User: The target is an HPt domain-containing protein from Robinsoniella: MEIKNVYEELGQENYSAVKDRFCGNEKLLEKFVKKFLLDPTYEKLEESVSAGDRQGIEINAHTLKGVAGNLGFCSLQSECAELVGCIRLDNNEQIPELFERVKSTYTNIIQVIKKLD

The starting design is a 76-residue minibinder: QSAARALAILKSFPYLSAEEIVELLYAVVVRRSGGGSPEKFMEPAKEELEYAAEHMSPEQRKELIEAFKKKVEENQ

Predicted complex (target, then binder):
């Protein structure tokens, strides 16, 4: 599957806009999308949630929000932002539900990215 | 505008290798300069280079410099 088709399947940010963010360089964008498969931030977030580590949740959700934003994974970006907001507002009741949404969105993105040649 | 986008990418990816950074910086140089001499390749990416170097160990800076020199020579 080509990188353009990945963005079409995800249905997130427009492929043209994301490619322009990477200087119009399709190979560069693809390299960074593949780098996302190796990025440990999601796993660190998952560990932090399991441990009840509020500082870890905030740090890793904030990092994942930034990476997702630059790659055009808008739903993941938004869900990570909500999770950061919960920590900053000391609103802990929502964390399990919000993390399940992050996990679902992240898992779908990873499955689609893995279809790259 | 490309400089701001490239800097944002560098800041958001905490685990970039020297090769990945150089590929991003080279793409910025190519887009801004339209190609040209090696001297023109360095100026358009100055802010991004300064950011990357500032947040690196001496060993990482050495790897970055060598990777960048290699990339420039490959595209001469």
């Amino acid at each position: 599957m080509e990188i353009k088709n990945v963005y079409e399947e995800l249905g997130q940010e427009n492929y043209s806009a994301v490619k322009d963010r990477f200087c119009g360089n399709e190979k560069l964008l693809e390299k960074f999308v593949k780098k996302f498969l190796l990025d440990p931030t999601y796993e660190k977030l998952e560990e932090s949630v399991s441990a009840g580590d509020r500082q870890g949740i905030e740090i890793n959700a904030h990092t994942l929000k930034g990476v997702a934003g630059n790659l055009g994974f808008c739903s993941l970006q938004s869900e990570c932002a909500e999770l950061v907001g919960c920590i900053r507002l000391d609103n802990n009741e929502q964390i399990p539900e919000l993390f399940e949404r992050v996990k679902s969105t992240y898992t779908n993105i990873i499955q689609v990215i893995k279809k790259l040649d | 505008q490309s400089a701001a986008r490239a800097l944002a990418i560098l800041k958001s990816f905490p685990y970039l290798s020297a090769e990945e950074i150089v590929e991003l910086l080279y793409a910025v140089v190519v887009r801004r300069s339209g190609g040209g001499s090696p001297e023109k390749f360095m100026e358009p990416a100055k802010e991004e280079l300064e950011y990357a170097a500032e947040h690196m160990s001496p060993e990482q800076r050495k790897e970055l410099i060598e990777a960048f020199k290699k990339k420039v020579e490959e595209n001469q």

How does it sit?

Expert: Every structure and effect here comes from computer modelling of the interface, not from measurement. The binder uses its first two helices and the loop between them. Its I9, F13, L16 and L24 gather around target F32, while its S12 hydrogen-bonds to target N70. Binder E20, E23 and R31 form salt bridges with target K35, K31 and D20, respectively. This design is our baseline until a step improves on it.

User: Are the binder edits P14Y and E23Q expected to enhance or reduce affinity?

Expert: They are expected to reduce it, so the baseline stays. Loop residue P14 has no lasting target contact, while E23 in helix 2 pairs with target K31. The variant has no reliable placement. Losing proline's rigidity or glutamate's charge could be responsible.

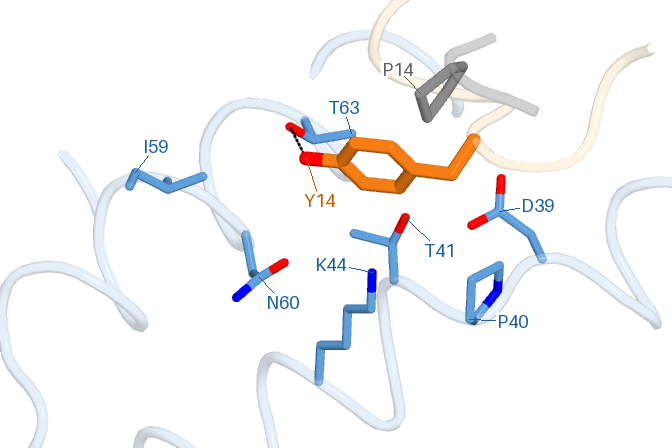
P14Y near target D39, P40 and T63, with the old side chain gray, the new one orange and target residues blue. Here and below, any dashes link polar atoms that lie close in one sampled model; some don't hold up in repeat predictions, and the text doesn't count them.

User: Does binding rise after A8Y and S12Q in helix 1?

Expert: No, it is predicted to fall, and both edits are dropped. A8 grazes target N70, and S12 hydrogen-bonds to it while resting against target G66 and V67. The variant's position is uncertain, but larger side chains may crowd this close approach between helices.

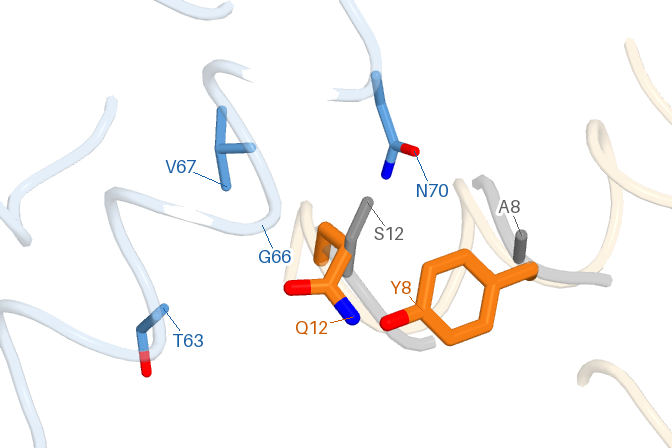
S12Q and A8Y beside target G66, V67 and N70.

User: What do Q1S, A8D and A53G do to target engagement?

Expert: They probably strengthen it, and all three enter the baseline. Position 1 at the terminus and position 53 in helix 3 make no stable contact before or after. D8 only brushes target N70, as alanine does, so the contacts leave the gain unexplained.

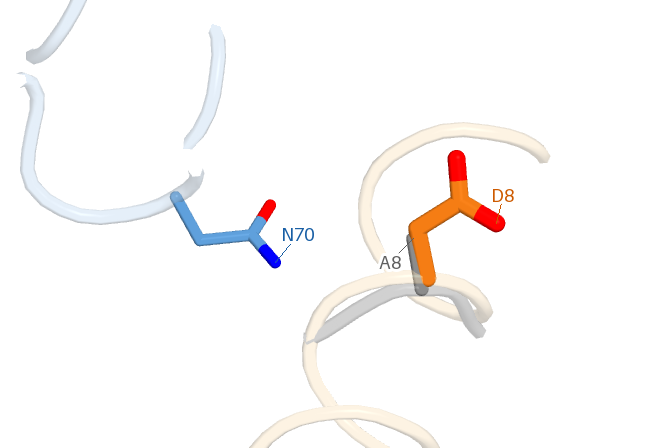
A8D next to target N70.

User: Is the variant with E19L, E20M and R31N a stronger or weaker binder than the baseline?

Expert: A much weaker one, by prediction, so it is discarded. In helix 2, E19 lies at the edge of target K31, E20 pairs with target K35, and R31 holds target D20 through a salt bridge and a hydrogen bond. No dependable pose emerges with the neutral replacements, plausibly because complementary charges disappear at both ends of the helix.

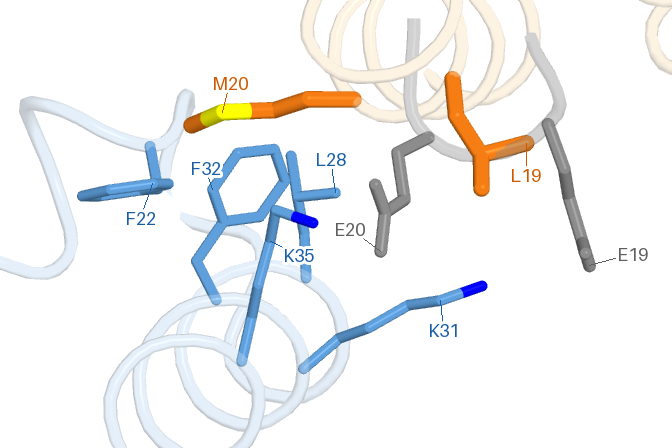
E20M and E19L near target K31 and K35, with the variant overlaid on the baseline's pose.

User: How does the design with E20D and K40V compare with the baseline?

Expert: It probably outperforms it and becomes the new baseline. Binder E20 bridges only to target K35, whereas the shorter D20 keeps that pairing and also bridges to target K31. Position 40 in helix 3 stays off the target. An acid shared between two lysines is a plausible source of the gain, though the edits are not separated.

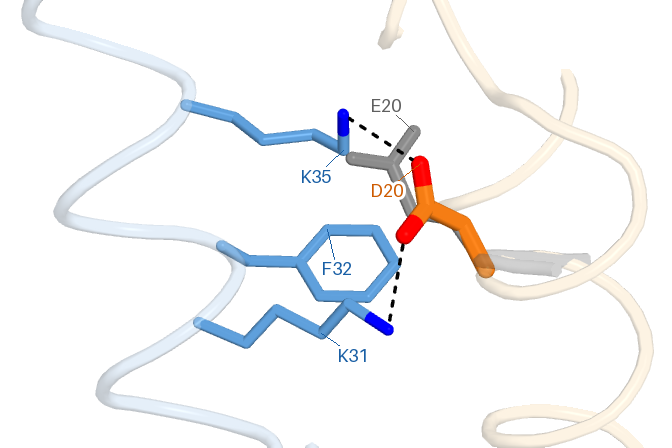
E20D with target K31, F32 and K35.

User: Should F13Y, E19Q and E23K enhance or reduce affinity?

Expert: They are expected to reduce it sharply, and none is kept. In the baseline, loop residue F13 nestles against target F32, V67 and L71, E19 now bridges to target K31, and E23 skims target L28 and K31. The variant cannot be placed with confidence. A hydroxyl may suit the hydrophobic patch poorly, and trading two acids for an amide and a lysine may be unfavorable beside target K31.

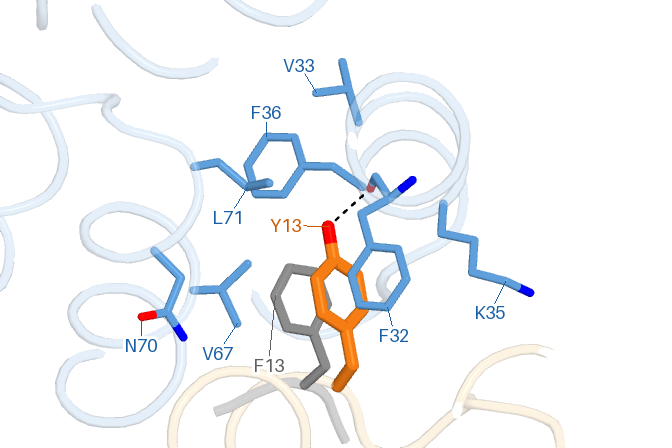
F13Y among target F32, V67 and L71.

User: Does binding rise with R5V and A27V?

Expert: No, it falls in the prediction, so the baseline stands. In helix 1, V5 still touches target R21 and avoids arginine's like-charge clash with it, but loses a salt bridge to target D20. In helix 2, V27 extends alanine's contact with target C23 to N25 and L28. Neighboring contacts shift, and binder E19 loses its bridge to target K31. The added bulk may nudge the helix out of place.

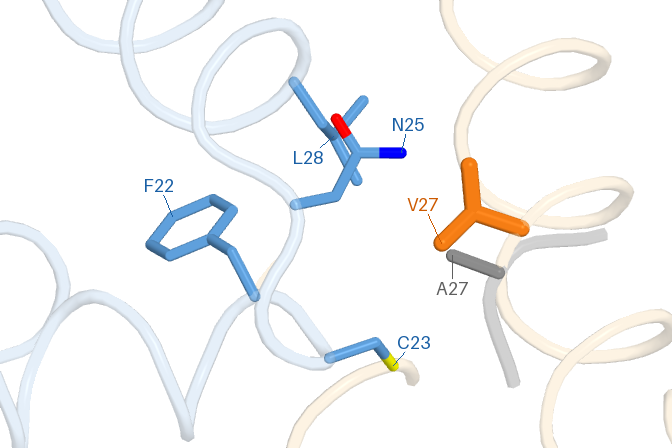
A27V beside target C23, N25 and L28.

User: What is the consequence of F13M and E23D for engagement?

Expert: Probably stronger engagement, and both are carried forward. M13 keeps phenylalanine's contacts with target F32 and V67, and here touches K35 in place of L71. D23 turns a glancing contact into a salt bridge with target K31. Binder Y15 also meets target K35 and swaps a hydrogen bond to target K44 for one to D39. A flexible hydrophobic side chain, a better-placed acid or both may help.

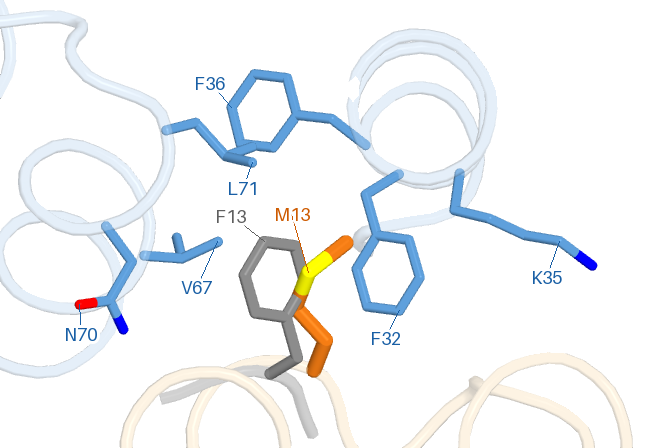
F13M among target F32, K35, V67 and L71.

User: Do S17T and Y51F make a stronger binder or a weaker one?

Expert: Neither; it is predicted to bind about equally, so the baseline is unchanged. In the loop, T17 just reaches target K35, where serine has no consistent contact. Position 51 in helix 3 misses the target with either ring.

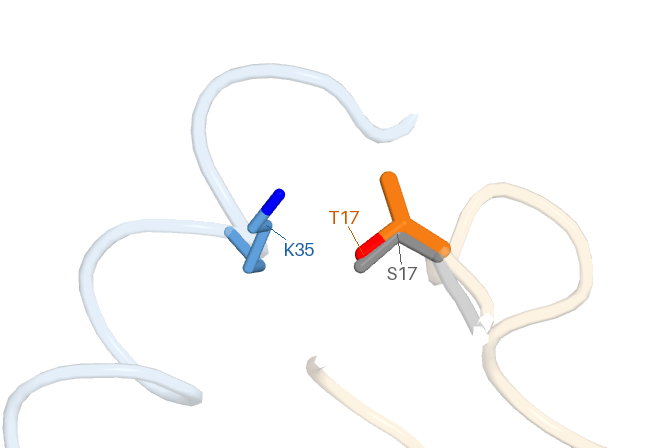
S17T near target K35.

User: How does the design with L10M, L16D and L24V measure up?

Expert: It probably underperforms the baseline by a wide margin and is set aside. These leucines converge on target F32 from helix 1, the loop and helix 2, with L16 also touching target K35. The variant finds no convincing pose. Adding a charge and shortening a side chain could break up the hydrophobic cradle around that ring.

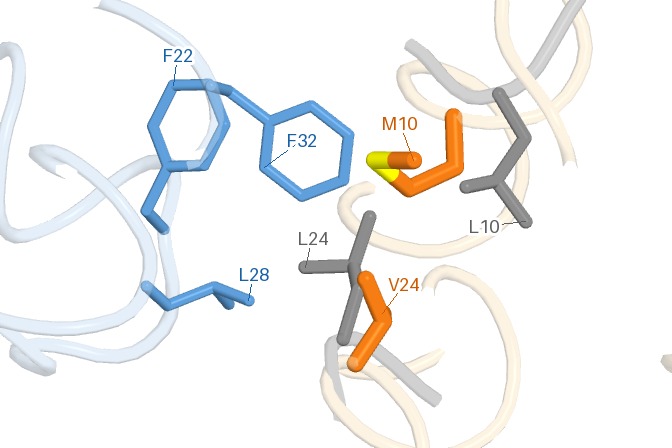
L24V and L10M near target F22, L28 and F32.

User: Are F41L, I65R and A67L expected to be enhancing or reducing?

Expert: Enhancing, in the prediction, and all three join the baseline. They lie in helices 3 and 4, with no sustained target contact before or after. An effect on the binder's own fold is possible, but the contacts offer no explanation.

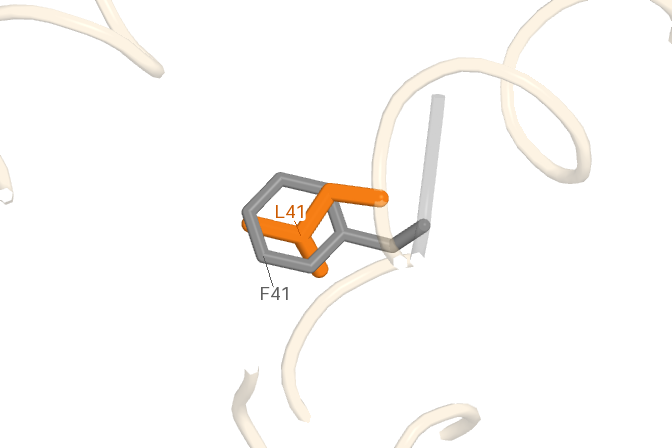
F41L, with no target residue close enough to be drawn.

User: Does binding rise when S17T is paired with E59K?

Expert: No, predicted binding stays roughly flat, and neither is adopted. Serine and threonine both skim target K35, and position 59 in helix 4 stays clear of the target. Binder D20 picks up packing against target K31, without evident benefit.

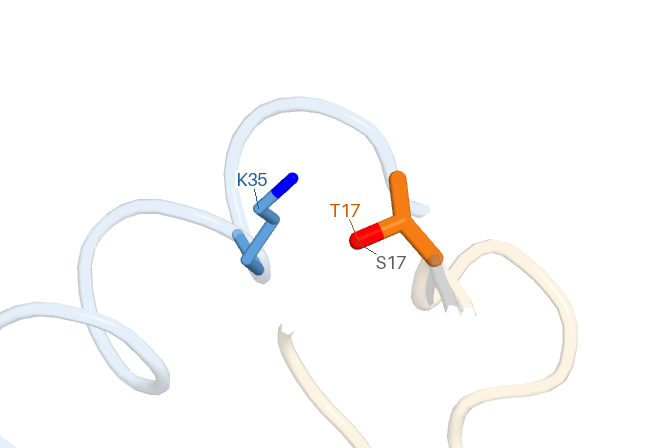
S17T beside target K35.

User: How do R5D, K46R and E48T affect engagement?

Expert: Probably no real change, so the baseline holds. D5 still leans on target R21 without the like charge, but forms no salt bridge. Positions 46 and 48 in helix 3 remain off the interface. Binder I9 gains target R21, while binder L10 loses target F32 and binder M13 loses target L71, which it reaches in the current baseline. Arginine seems dispensable at position 5, which casts some suspicion on A27V in the earlier pair.

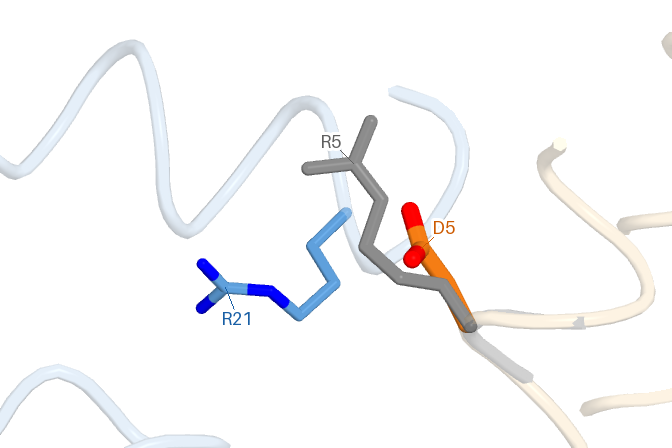
R5D next to target R21.

User: Is the variant with I9V, L10F and L16W stronger or weaker?

Expert: Far weaker in the prediction, so it is not kept. I9 touches target F22, F32 and N70, whereas V9 sits against G66, V67 and N70. F10 adds target F22 and L71 to leucine's contact with F32, and W16 retains target F32 and K35. Binder D8 and S12 both lose their hydrogen bonds to target N70, and S12 leaves target V67. The resized side chains seem to displace helix 1, at a cost the new packing does not repay.

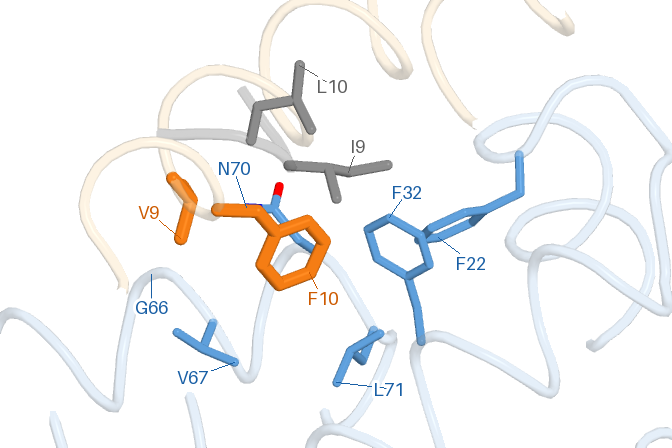
I9V and L10F near target F22, F32 and N70, with the old binder overlaid on the new pose.

User: How does the design with E50D and E74A compare?

Expert: It probably matches the baseline, which stays. These positions in helices 3 and 4 do not engage the target in either form. Binder D20 again gains packing against target K31, to no apparent effect.

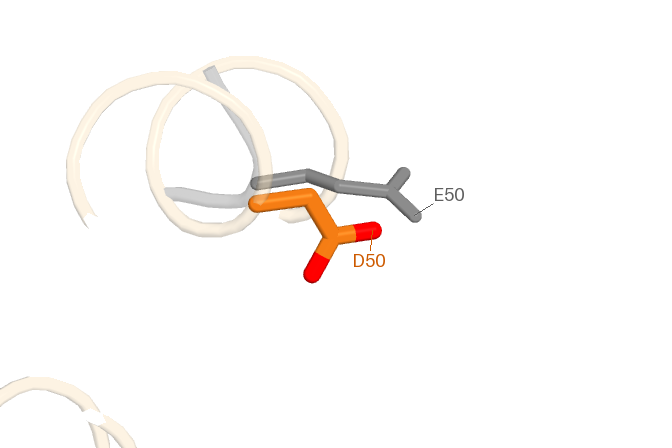
E50D, with no target residue within drawing range.

User: Would Y26F and E54P enhance or reduce affinity?

Expert: They are expected to reduce it, and are left out. Neither position 26 in helix 2 nor position 54 in the loop after helix 3 holds onto the target, before or after. Yet binder L10 loses target F32 and binder M13 loses target L71. The same losses accompany the neutral R5D step, so they do not by themselves explain the decline.

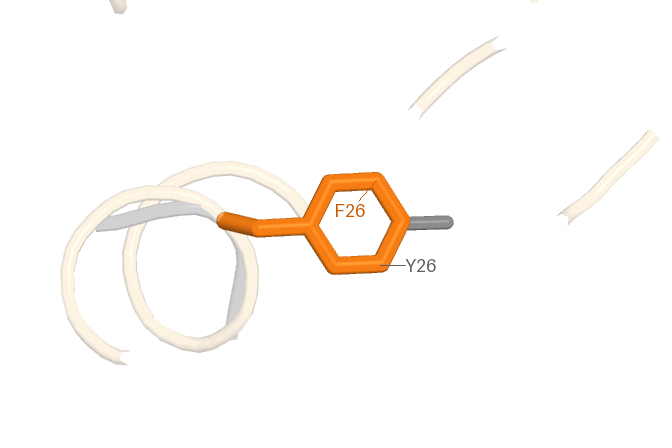
Y26F, with no target residue near enough to show.

User: Which design is best overall, and what does this target want?

Expert: The best carries Q1S, A8D, F13M, E20D, E23D, K40V, F41L, A53G, I65R and A67L. Its interface is confidently modelled, and it is predicted to bind far better than the start: SSAARALDILKSMPYLSAEDIVDLLYAVVVRRSGGGSPEVLMEPAKEELEYAGEHMSPEQRKELRELFKKKVEENQ

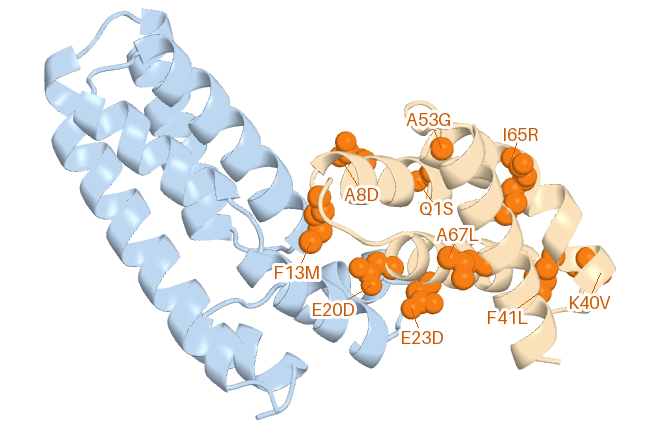
The final complex, with the target pale blue, the binder pale orange and side chains that differ from the start as orange spheres.

Because the edits come in groups, individual roles are inferences, and some gains have no explanation at the interface. The predictions favor a hydrophobic cradle around target F32, made of binder I9, L10, M13, L16 and L24. They favor a small polar residue at binder position 12, which together with the backbone of position 8 hydrogen-bonds to target N70. Around this core, they favor aspartates at binder positions 20 and 23 facing the target's K31 and K35, binder Y15 reaching target D39, and binder R31 paired with target D20. Binder positions 5 and 17 look more tolerant.

The combinations to avoid, by these predictions, put charge, a hydroxyl or larger rings into the cradle, shorten its side chains, add bulk at binder positions 8, 12 or 27, or strip the complementary charges from helix 2.